# Binding surface of DUF3368 and a two-helix minibinder

The surface covered here combines a greasy patch, formed by helices, loops and a strand edge, with a surrounding rim rich in lysine and arginine. The target is DUF3368, and the binder is a 63-residue minibinder. All structures and binding outcomes in this document are inferred by computation; none has been observed in an experiment.

Target sequence: MIVSNTTPISNFLHLNRIDILQHMFKQIHIPPAVKHEIEVSFSDHGKWRQCLKDEFFIIHDVKYPLLVRQLLLQLHPGEAEALCLCMENNAKLCLLDDKDARNAAELNKIPVTGTLGILIQAKKKEIIESVTYFMDELKNRHHFWISKSMYKKVLIISGEN

Starting binder sequence: MTEKEKELEKRFEVLRGLREEAKALVREYAPGDDVEEELDDVDQLFSMAMFEAQVDFGFVGEN

Structure prediction before any mutation:
């Protein structure tokens, strides 16, 4: 089971490259809070609607509201529900970009990756030609924060320095 | 748990240990104002390494 928070999915929708997620993952499970957050901006987006229809994105309810409530003290609703879904189902991976959400997942030994990790592996699998192109689009046009030091490290890892 | 799953979990434990040692060095020797950013960079790099291990072991990105 692969679970995702809002930001990784929104990033690939902004890039018009949800196909990258489809090449990397068979299905992605999302809790209701994540679906709601995505649909604030993308409810009419054709690829988003098709991915729901094809069940590439599976809406998965969270069962334990007390755990969600505890995580809401420090995390946004999508993040809290995504982590609870992971713990309830022993998810093998959670897609998270936020520092605090990643830290909470690691404390619970939930494996994580984010947008940059997905792009690096997509290049290694030859699904994309350049990680730099997508990082620049996300940073400059879609308000995704990438530190200068992390940007340089990703260039080195991907062989684009 | 399969033998392949046990190998991945051992790899994760090695990577988690190395991450904490790297973070300890950042806290001890990193200059100045952005220690928290450097610590987060370490966390992200080890997350990428763990994800790569999942891909290499065939738990992610394979049918």
């Amino acid at each position: 089971m692969i679970v995702s928070n809002t930001t990784p999915i929104s990033n690939f929708l902004h890039l018009n490259r949800i196909d990258i997620l489809q090449h990397m993952f068979k299905q992605i499970h999302i809790p209701p809070a994540v679906k709601h957050e995505i649909e604030v901006s993308f409810s009419d987006h054709g690829k988003w609607r098709q991915c729901l229809k094809d069940e590439f994105f599976i809406i998965h309810d969270v069962k334990y509201p007390l755990l969600v409530r505890q995580l809401l003290l420090q995390l946004h609703p999508g993040e809290a529900e995504a982590l609870c879904l992971c713990m309830e189902n022993n998810a093998k991976l959670c897609l998270l970009d936020d520092k605090d959400a990643r830290n909470a997942a690691e404390l619970n030994k939930i494996p994580v990756t984010g947008t940059l990790g997905i792009l690096i592996q997509a290049k290694k699998k030859e699904i994309i030609e350049s990680v730099t192109y997508f990082m620049d689009e996300l940073k400059n046009r879609h308000h995704f924060w990438i530190s200068k030091s992390m940007y340089k490290k990703v260039l080195i890892i991907s062989g684009e320095n | 748990m399969t033998e392949k799953e046990k190998e991945l979990e051992k790899r994760f434990e090695v990577l988690r240990g190395l991450r904490e040692e790297a973070k300890a060095l950042v806290r001890e020797y990193a200059p100045g104002d952005d220690v928290e950013e450097e610590l987060d960079d370490v966390d992200q790099l080890f997350s990428m390494a763990m994800f790569e291990a999942q891909v290499d072991f065939g738990f992610v990105g394979e049918n």

## The starting interface

Helix 2 of the binder carries most of the contacts. Its Phe51 sits among target Met24, Phe25, Leu93, Thr113, Gly117, Ile118 and Gln121, and its Met48 rests on target Leu116 and Ile120. Around them, binder acids face target bases: Glu36 pairs with Lys99, Asp40 with Arg102, Asp41 with Lys153 and Glu52 with Lys124. On helix 1, Arg19 pairs with target Glu106. This design is the first incumbent.

## Across the two helices

The first variant carries serine in place of Thr2, lysine in place of Arg19, glutamate in place of Gln44 and isoleucine in place of Val55. Thr2 has no steady contact, Arg19 pairs with target Glu106, Gln44 lies against Arg102 and Met150, and Val55 touches Gln121. The variant is about as good a predicted binder as the incumbent, which stays. Lys19 keeps the salt bridge to Glu106, Glu44 gains one to Arg102, and Ile55 still touches Gln121. The near tie probably reflects how well these swaps preserve charge and size where it matters.

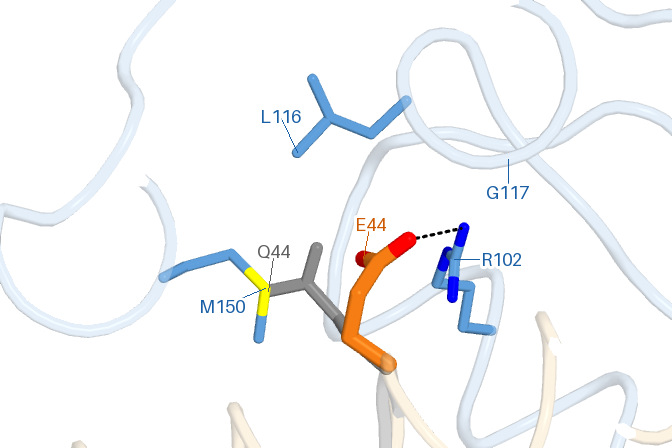
Gln44 (gray) and its replacement glutamate (orange), with target residues Arg102, Leu116, Gly117 and Met150 in blue. Throughout, dashed lines are the polar contacts of just the one model drawn; the description keeps to bonds found in a majority of the models.

The next variant places tyrosine at Phe12, which sits on target Pro111, tyrosine at Arg19, the partner of Glu106, histidine at Met48, which covers Leu116 and Ile120, and isoleucine at Phe51, in its greasy site. It is a far poorer predicted binder, and the incumbent stays. The model does not place this variant with confidence, so no new contacts can be read. One likely factor is that histidine is more polar, and isoleucine smaller, than the residues they replace.

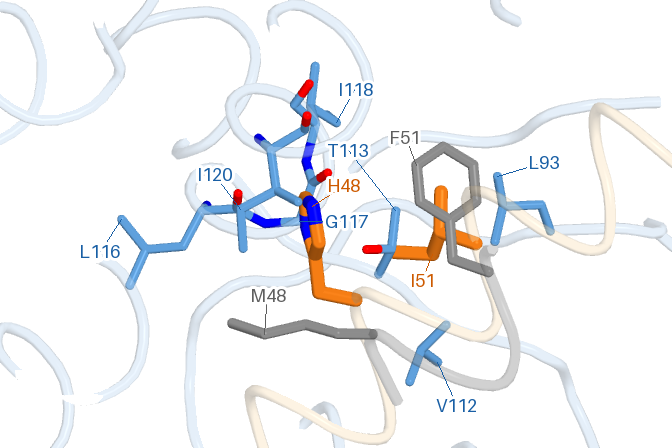
Isoleucine at Phe51 and histidine at Met48, laid onto the earlier design's pose, near target Leu93, Leu116, Gly117, Ile118 and Ile120.

Another variant has leucine in place of Arg16, which lies along target Lys109; histidine in place of Asp43, which only grazes Arg102 and Asn103; alanine in place of Gln44, which covers Arg102 and Met150; and phenylalanine in place of Leu45, which rests on Lys153. Again the result is a far poorer predicted binder, and nothing is carried forward. Leu16 loses its steady contact, His43 hydrogen-bonds to Glu106, and Phe45 moves from Lys153 to Ile157. Ala44 is probably too short to cover Arg102 and Met150, which it now only grazes.

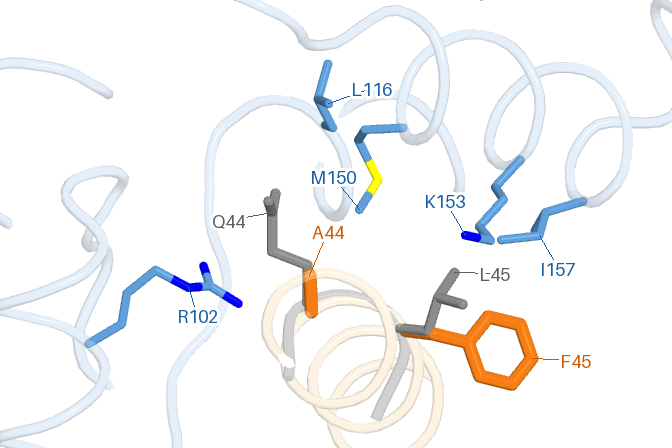
Alanine at Gln44 and phenylalanine at Leu45, with target Arg102, Leu116, Met150, Lys153 and Ile157.

## The greasy centre and its charged rim

Here methionine replaces Asp43, with its slight contact to target Arg102 and Asn103, glutamine replaces Leu45, which sits on Lys153, and methionine replaces Phe51 at the centre. The variant is a far poorer predicted binder than the incumbent, which is retained. No reliable pose emerges, so the contacts cannot explain the drop. Losing the aromatic ring at position 51 may contribute.

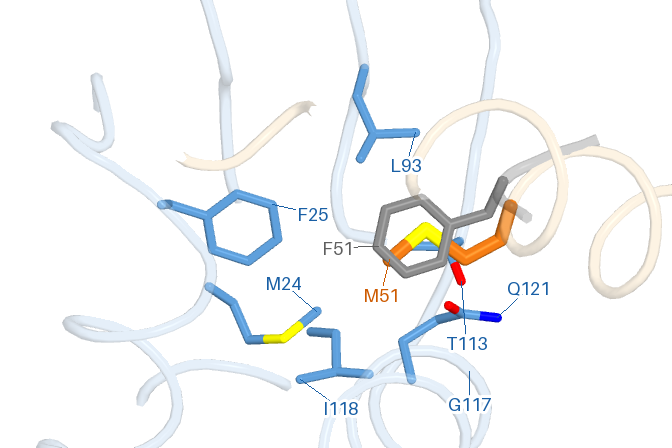
Methionine in place of Phe51, with target Met24, Phe25, Leu93, Thr113, Gly117, Ile118 and Gln121.

A further variant combines leucine at Arg19, which pairs with target Glu106, lysine at Glu37, lightly placed near Ser147 and Ser149, glutamine at Glu38, lightly placed near Lys153, and leucine at Phe51. As a predicted binder it is far poorer, so the incumbent stands. The pose is once more uncertain. Leu19 cannot form a salt bridge with Glu106, which is one plausible cost among several.

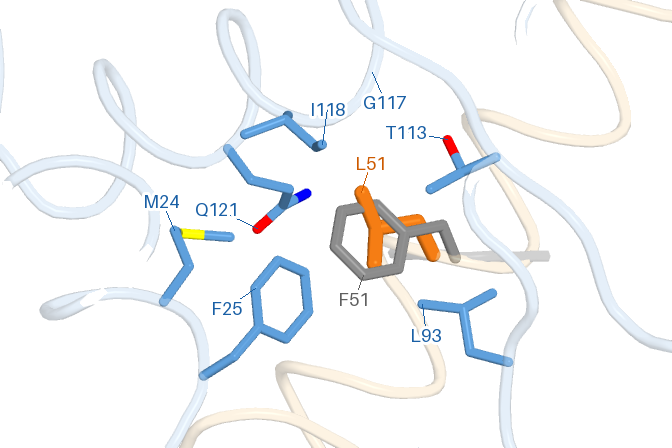
Leucine in place of Phe51, with target Met24, Phe25, Leu93, Thr113, Gly117, Ile118 and Gln121.

The following variant puts tyrosine at Asp41, which hydrogen-bonds to target Ser149, touches Met150 and pairs with Lys153. It also puts aspartate at Phe51 and at Asn63, which lies on Lys26. It too is a far poorer predicted binder, and the incumbent is unchanged. Its contacts cannot be read with confidence, but a charged aspartate is likely to suit the greasy surroundings of position 51 badly.

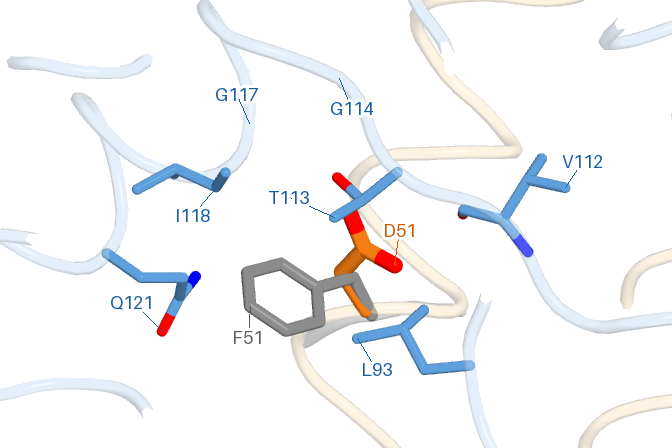
Aspartate in place of Phe51, laid onto the earlier design's pose, near target Leu93, Val112, Thr113, Gly117, Ile118 and Gln121.

## Helix 2 and the C-terminal loop

This variant has lysine in place of Glu28, which has no steady contact; glutamine in place of Glu37, which grazes target Ser147 and Ser149; phenylalanine in place of Met48, on Leu116 and Ile120; and methionine in place of Gly61, whose backbone hydrogen-bonds to that of Met24. It is a better predicted binder and becomes the incumbent, with all four mutations carried forward. Phe48 now reaches Leu116, Gly117, Ile120, Met150, Val154 and Ile157. Gln37 hydrogen-bonds to Ser147, Met61 keeps the backbone bond and adds contact with Met24 and Lys125, and the unchanged Glu38 pairs with Lys153. The larger apolar surface at position 48 probably helps, though the mutations are not separated.

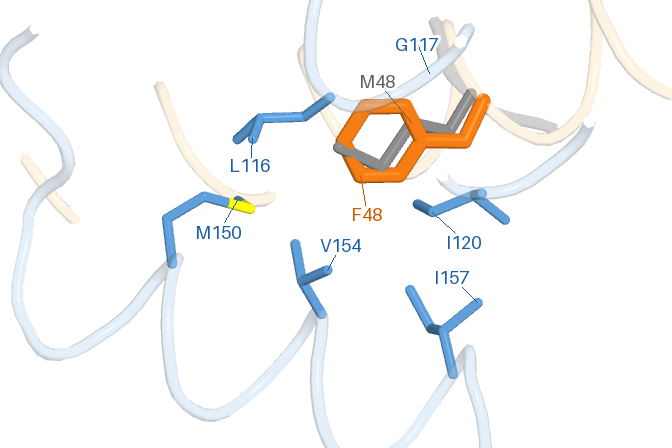
Phenylalanine in place of Met48, with target Leu116, Gly117, Ile120, Met150, Val154 and Ile157.

On this new background, tyrosine replaces Phe12, on target Pro111; tryptophan replaces Asp41, bound to Ser149 and Lys153 and resting on Met150; and tryptophan replaces Gln54, whose side chain hydrogen-bonds to the backbone of Lys92. The variant is a poorer predicted binder, and the incumbent holds. Tyr12 still covers Pro111, and Trp54 rests on Ile2 and Leu93. Trp41 touches Met150, Lys153 and Ile157, but as a neutral residue it gives up the salt bridge to Lys153, a likely cost.

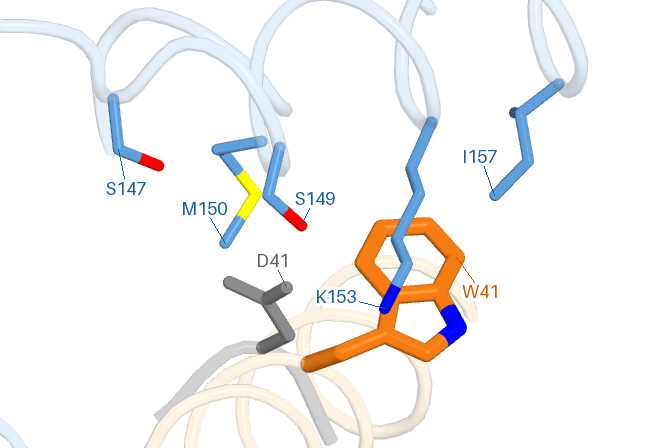
Tryptophan in place of Asp41, with target Ser147, Ser149, Met150, Lys153 and Ile157.

The next set is glutamate at Asp40, which touches target Lys99 and pairs with Arg102; histidine at Asp41, with its Ser149 and Lys153 bonds; glutamate at Gln44, on Arg102 and Met150; and serine at Leu45, on Lys153. This variant is a far poorer predicted binder, and none of it is kept. Glu40 pairs with Lys99 instead of Arg102, His41 keeps only the bond to Ser149, Glu44 keeps only Met150, and Ser45 hydrogen-bonds to Lys153. Salt bridges to Lys153 from positions 38 and 41 are both gone, which plausibly weakens the modelled hold on that lysine.

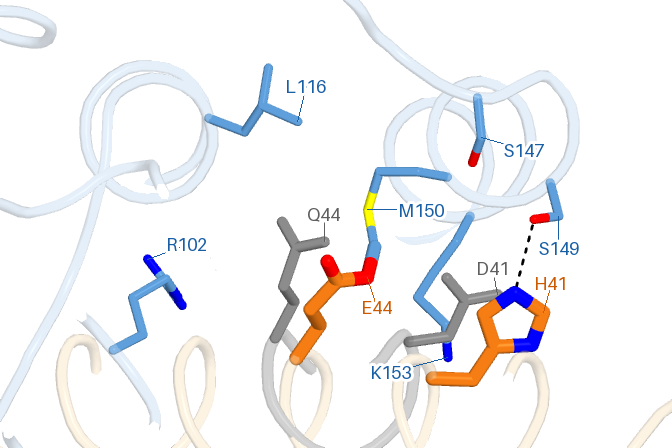
Histidine at Asp41 and glutamate at Gln44, with target Arg102, Leu116, Ser147, Ser149, Met150 and Lys153.

Glutamine then replaces Arg19, the partner of target Glu106; leucine replaces Gln37, bonded to Ser147; tyrosine replaces Asp41; and leucine replaces Met61, on Met24 and Lys125. The outcome is a far poorer predicted binder, leaving the incumbent in place. Gln19 only grazes Glu106, Leu37 has no steady contact, and Leu61 keeps its side-chain contacts but not the backbone bond to Met24. Tyr41 still lies on Met150 and Lys153. The shared theme is probably lost polar and charged pairing.

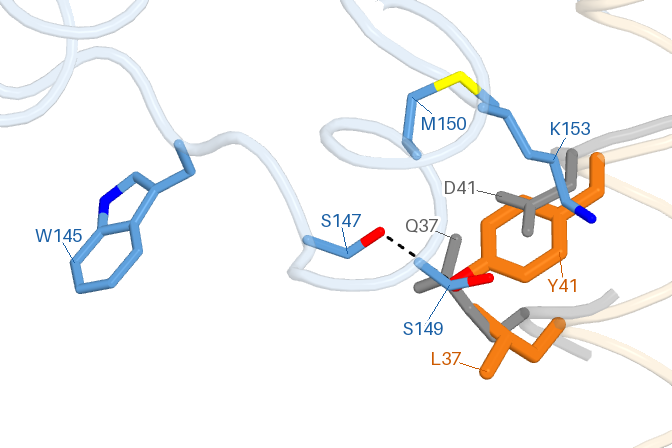
Tyrosine at Asp41 and leucine at Gln37, with target Trp145, Ser147, Ser149, Met150 and Lys153.

## The centre and the lysine-facing edges

Serine in place of Phe51 is combined with threonine in place of Glu52, which bonds to target Gln121 and pairs with Lys124, and tryptophan in place of Phe59, which grazes Lys92. The variant is a far poorer predicted binder, and the incumbent remains. Ser51 touches only Thr113, Thr52 keeps the Gln121 bond but not the salt bridge, and Trp59 sits more firmly on Lys92. Serine is small and polar, so it likely leaves much of the greasy site uncovered.

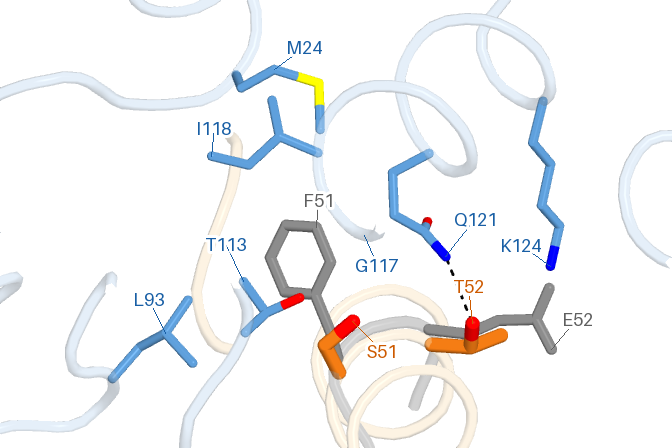
Serine at Phe51 and threonine at Glu52, with target Met24, Leu93, Thr113, Gly117, Ile118, Gln121 and Lys124.

In this variant aspartate replaces Arg16, near target Glu106 and Lys109; tyrosine replaces Glu38, paired with Lys153; tyrosine replaces Asp40, on Lys99 and paired with Arg102; and aspartate replaces Leu45, on Lys153. It is a poorer predicted binder, and the incumbent is kept. Asp45 does form a salt bridge with Lys153, but Tyr38 has no steady contact, and Tyr40 touches Lys99 without pairing with Arg102. The new pairing probably fails to offset the charged contacts lost elsewhere.

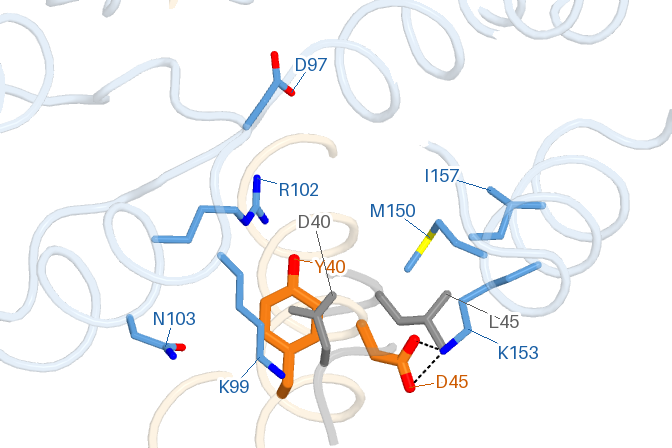
Tyrosine at Asp40 and aspartate at Leu45, with target Lys99, Arg102, Asn103, Met150, Lys153 and Ile157.

Tyrosine at Arg16, proline at Glu38, asparagine at Asp40 and tyrosine at Phe51 form another variant, altering the same contacts to target Lys109, Lys153 and Arg102 along with the central site. It is a far poorer predicted binder, and the incumbent stays. Tyr51 retains every central contact except Met24, while Pro38 has no steady contact and Asn40 keeps Lys99 but loses the salt bridge to Arg102. Lost negative charge at positions 38 and 40 may matter as much as the added hydroxyl at 51.

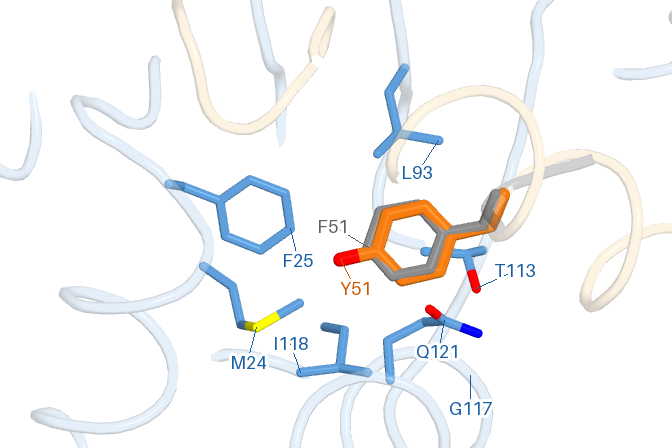
Tyrosine in place of Phe51, with target Met24, Phe25, Leu93, Thr113, Gly117, Ile118 and Gln121.

## The end of helix 2 and the adjoining loop

Methionine now replaces Gln44, on target Arg102 and Met150; isoleucine replaces Gln54, bonded to the backbone of Lys92; and alanine replaces Val60, on Phe25. The result is a better predicted binder and the new incumbent, with all three mutations carried forward. Met44 keeps both contacts, Ile54 rests on Leu93, and Ala60 stays on Phe25 while its backbone bonds to that of Lys26. Glu5 also pairs with Lys92, although Asp40 loses its salt bridge to Arg102. Apolar side chains beside Met150 and Leu93 are a plausible source of the gain.

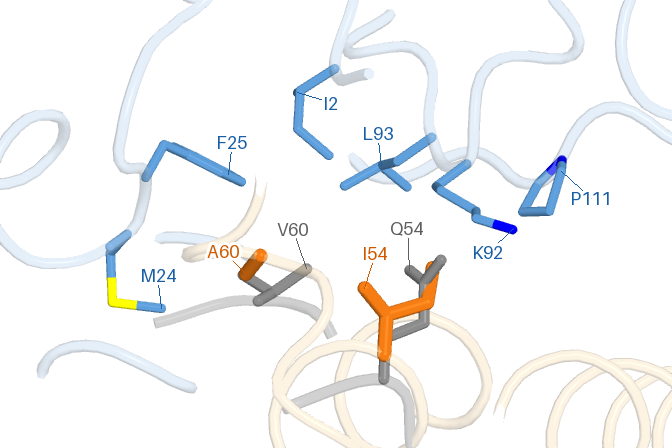
Alanine at Val60 and isoleucine at Gln54, with target Ile2, Met24, Phe25, Lys92, Leu93 and Pro111.

The next variant sets lysine at Phe48, which spans target Leu116 to Ile157; phenylalanine at Met50, which grazes Glu106; and tyrosine at Phe59, on Lys92. It is a far poorer predicted binder, and the incumbent is retained. The pose is not confident, but a charged lysine is likely a poor match for the apolar surface under position 48.

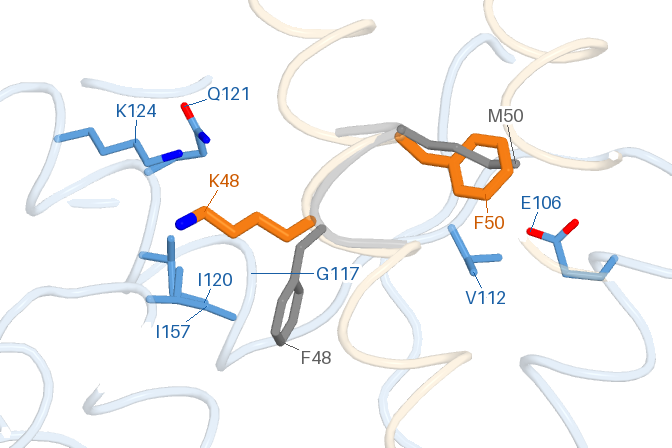
Lysine at Phe48 and phenylalanine at Met50, laid onto the earlier design's pose, near target Glu106, Val112, Gly117, Ile120 and Ile157.

Aspartate in place of Ser47, bonded to target Arg102 and touching Val112, is joined by methionine at Phe48, glutamine at Ile54, on Leu93, and leucine at Ala60, on Phe25. Positions 48 and 54 thus return to their starting residues. The variant is a poorer predicted binder, so the incumbent stands. Met48 loses Met150, Val154 and Ile157, Gln54 regains the Lys92 backbone bond, and Leu60 touches Phe25 and Leu93. Asp47 sits near Glu106, where like charges probably repel.

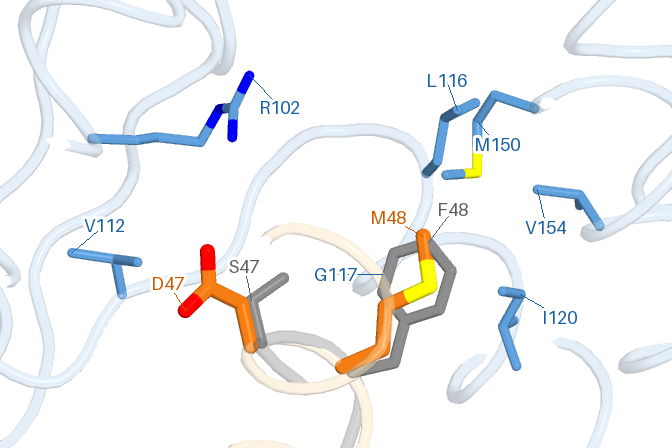
Methionine at Phe48 and aspartate at Ser47, with target Arg102, Val112, Leu116, Gly117, Ile120, Met150 and Val154.

## The final interface

The best design is the incumbent carrying Lys28, Gln37, Met44, Phe48, Ile54, Ala60 and Met61. It is a better predicted binder than the starting design, and its modelled interface is confident.

Final binder sequence: MTEKEKELEKRFEVLRGLREEAKALVRKYAPGDDVEQELDDVDMLFSFAMFEAIVDFGFAMEN

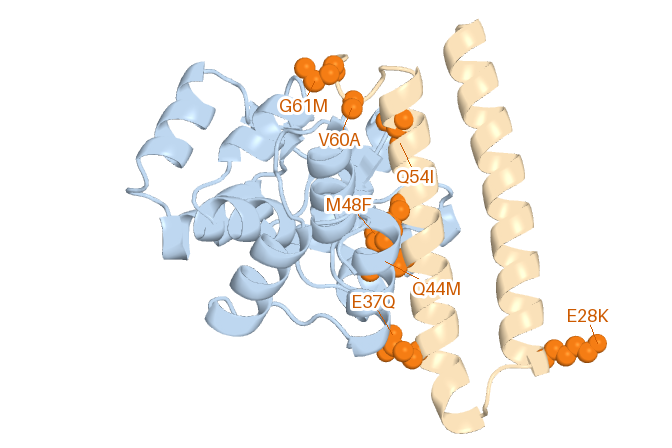
The whole final complex, with the target in pale blue, the binder in pale orange and the side chains that differ from the start as orange spheres.

## What this target wants from a binder

The predictions favor a greasy core on helix 2 ringed by acids. Position 51 appears to need phenylalanine: every variant that replaces it, whether with an aliphatic, polar, charged or tyrosine side chain, is far poorer, though always alongside other mutations. Position 48 favors a large apolar side chain, with phenylalanine ahead of methionine and with histidine and lysine best avoided. Methionine at 44 and isoleucine at 54 appear in a better variant, so apolar contact with Met150 and Leu93 looks useful.

At the rim, acids at 38, 40 and 41 suit target Lys99, Arg102 and Lys153, and Glu52 suits Lys124. Position 19 favors a positive charge facing Glu106: lysine is tolerated, while neutral replacements occur only in far poorer variants. Added acid near Glu106, as at position 47, is best avoided. In the loop, small Ala60 and flexible Met61 accompany the gains. Because the mutations are always tested in combination, each of these preferences remains an inference about a position, not an isolated effect.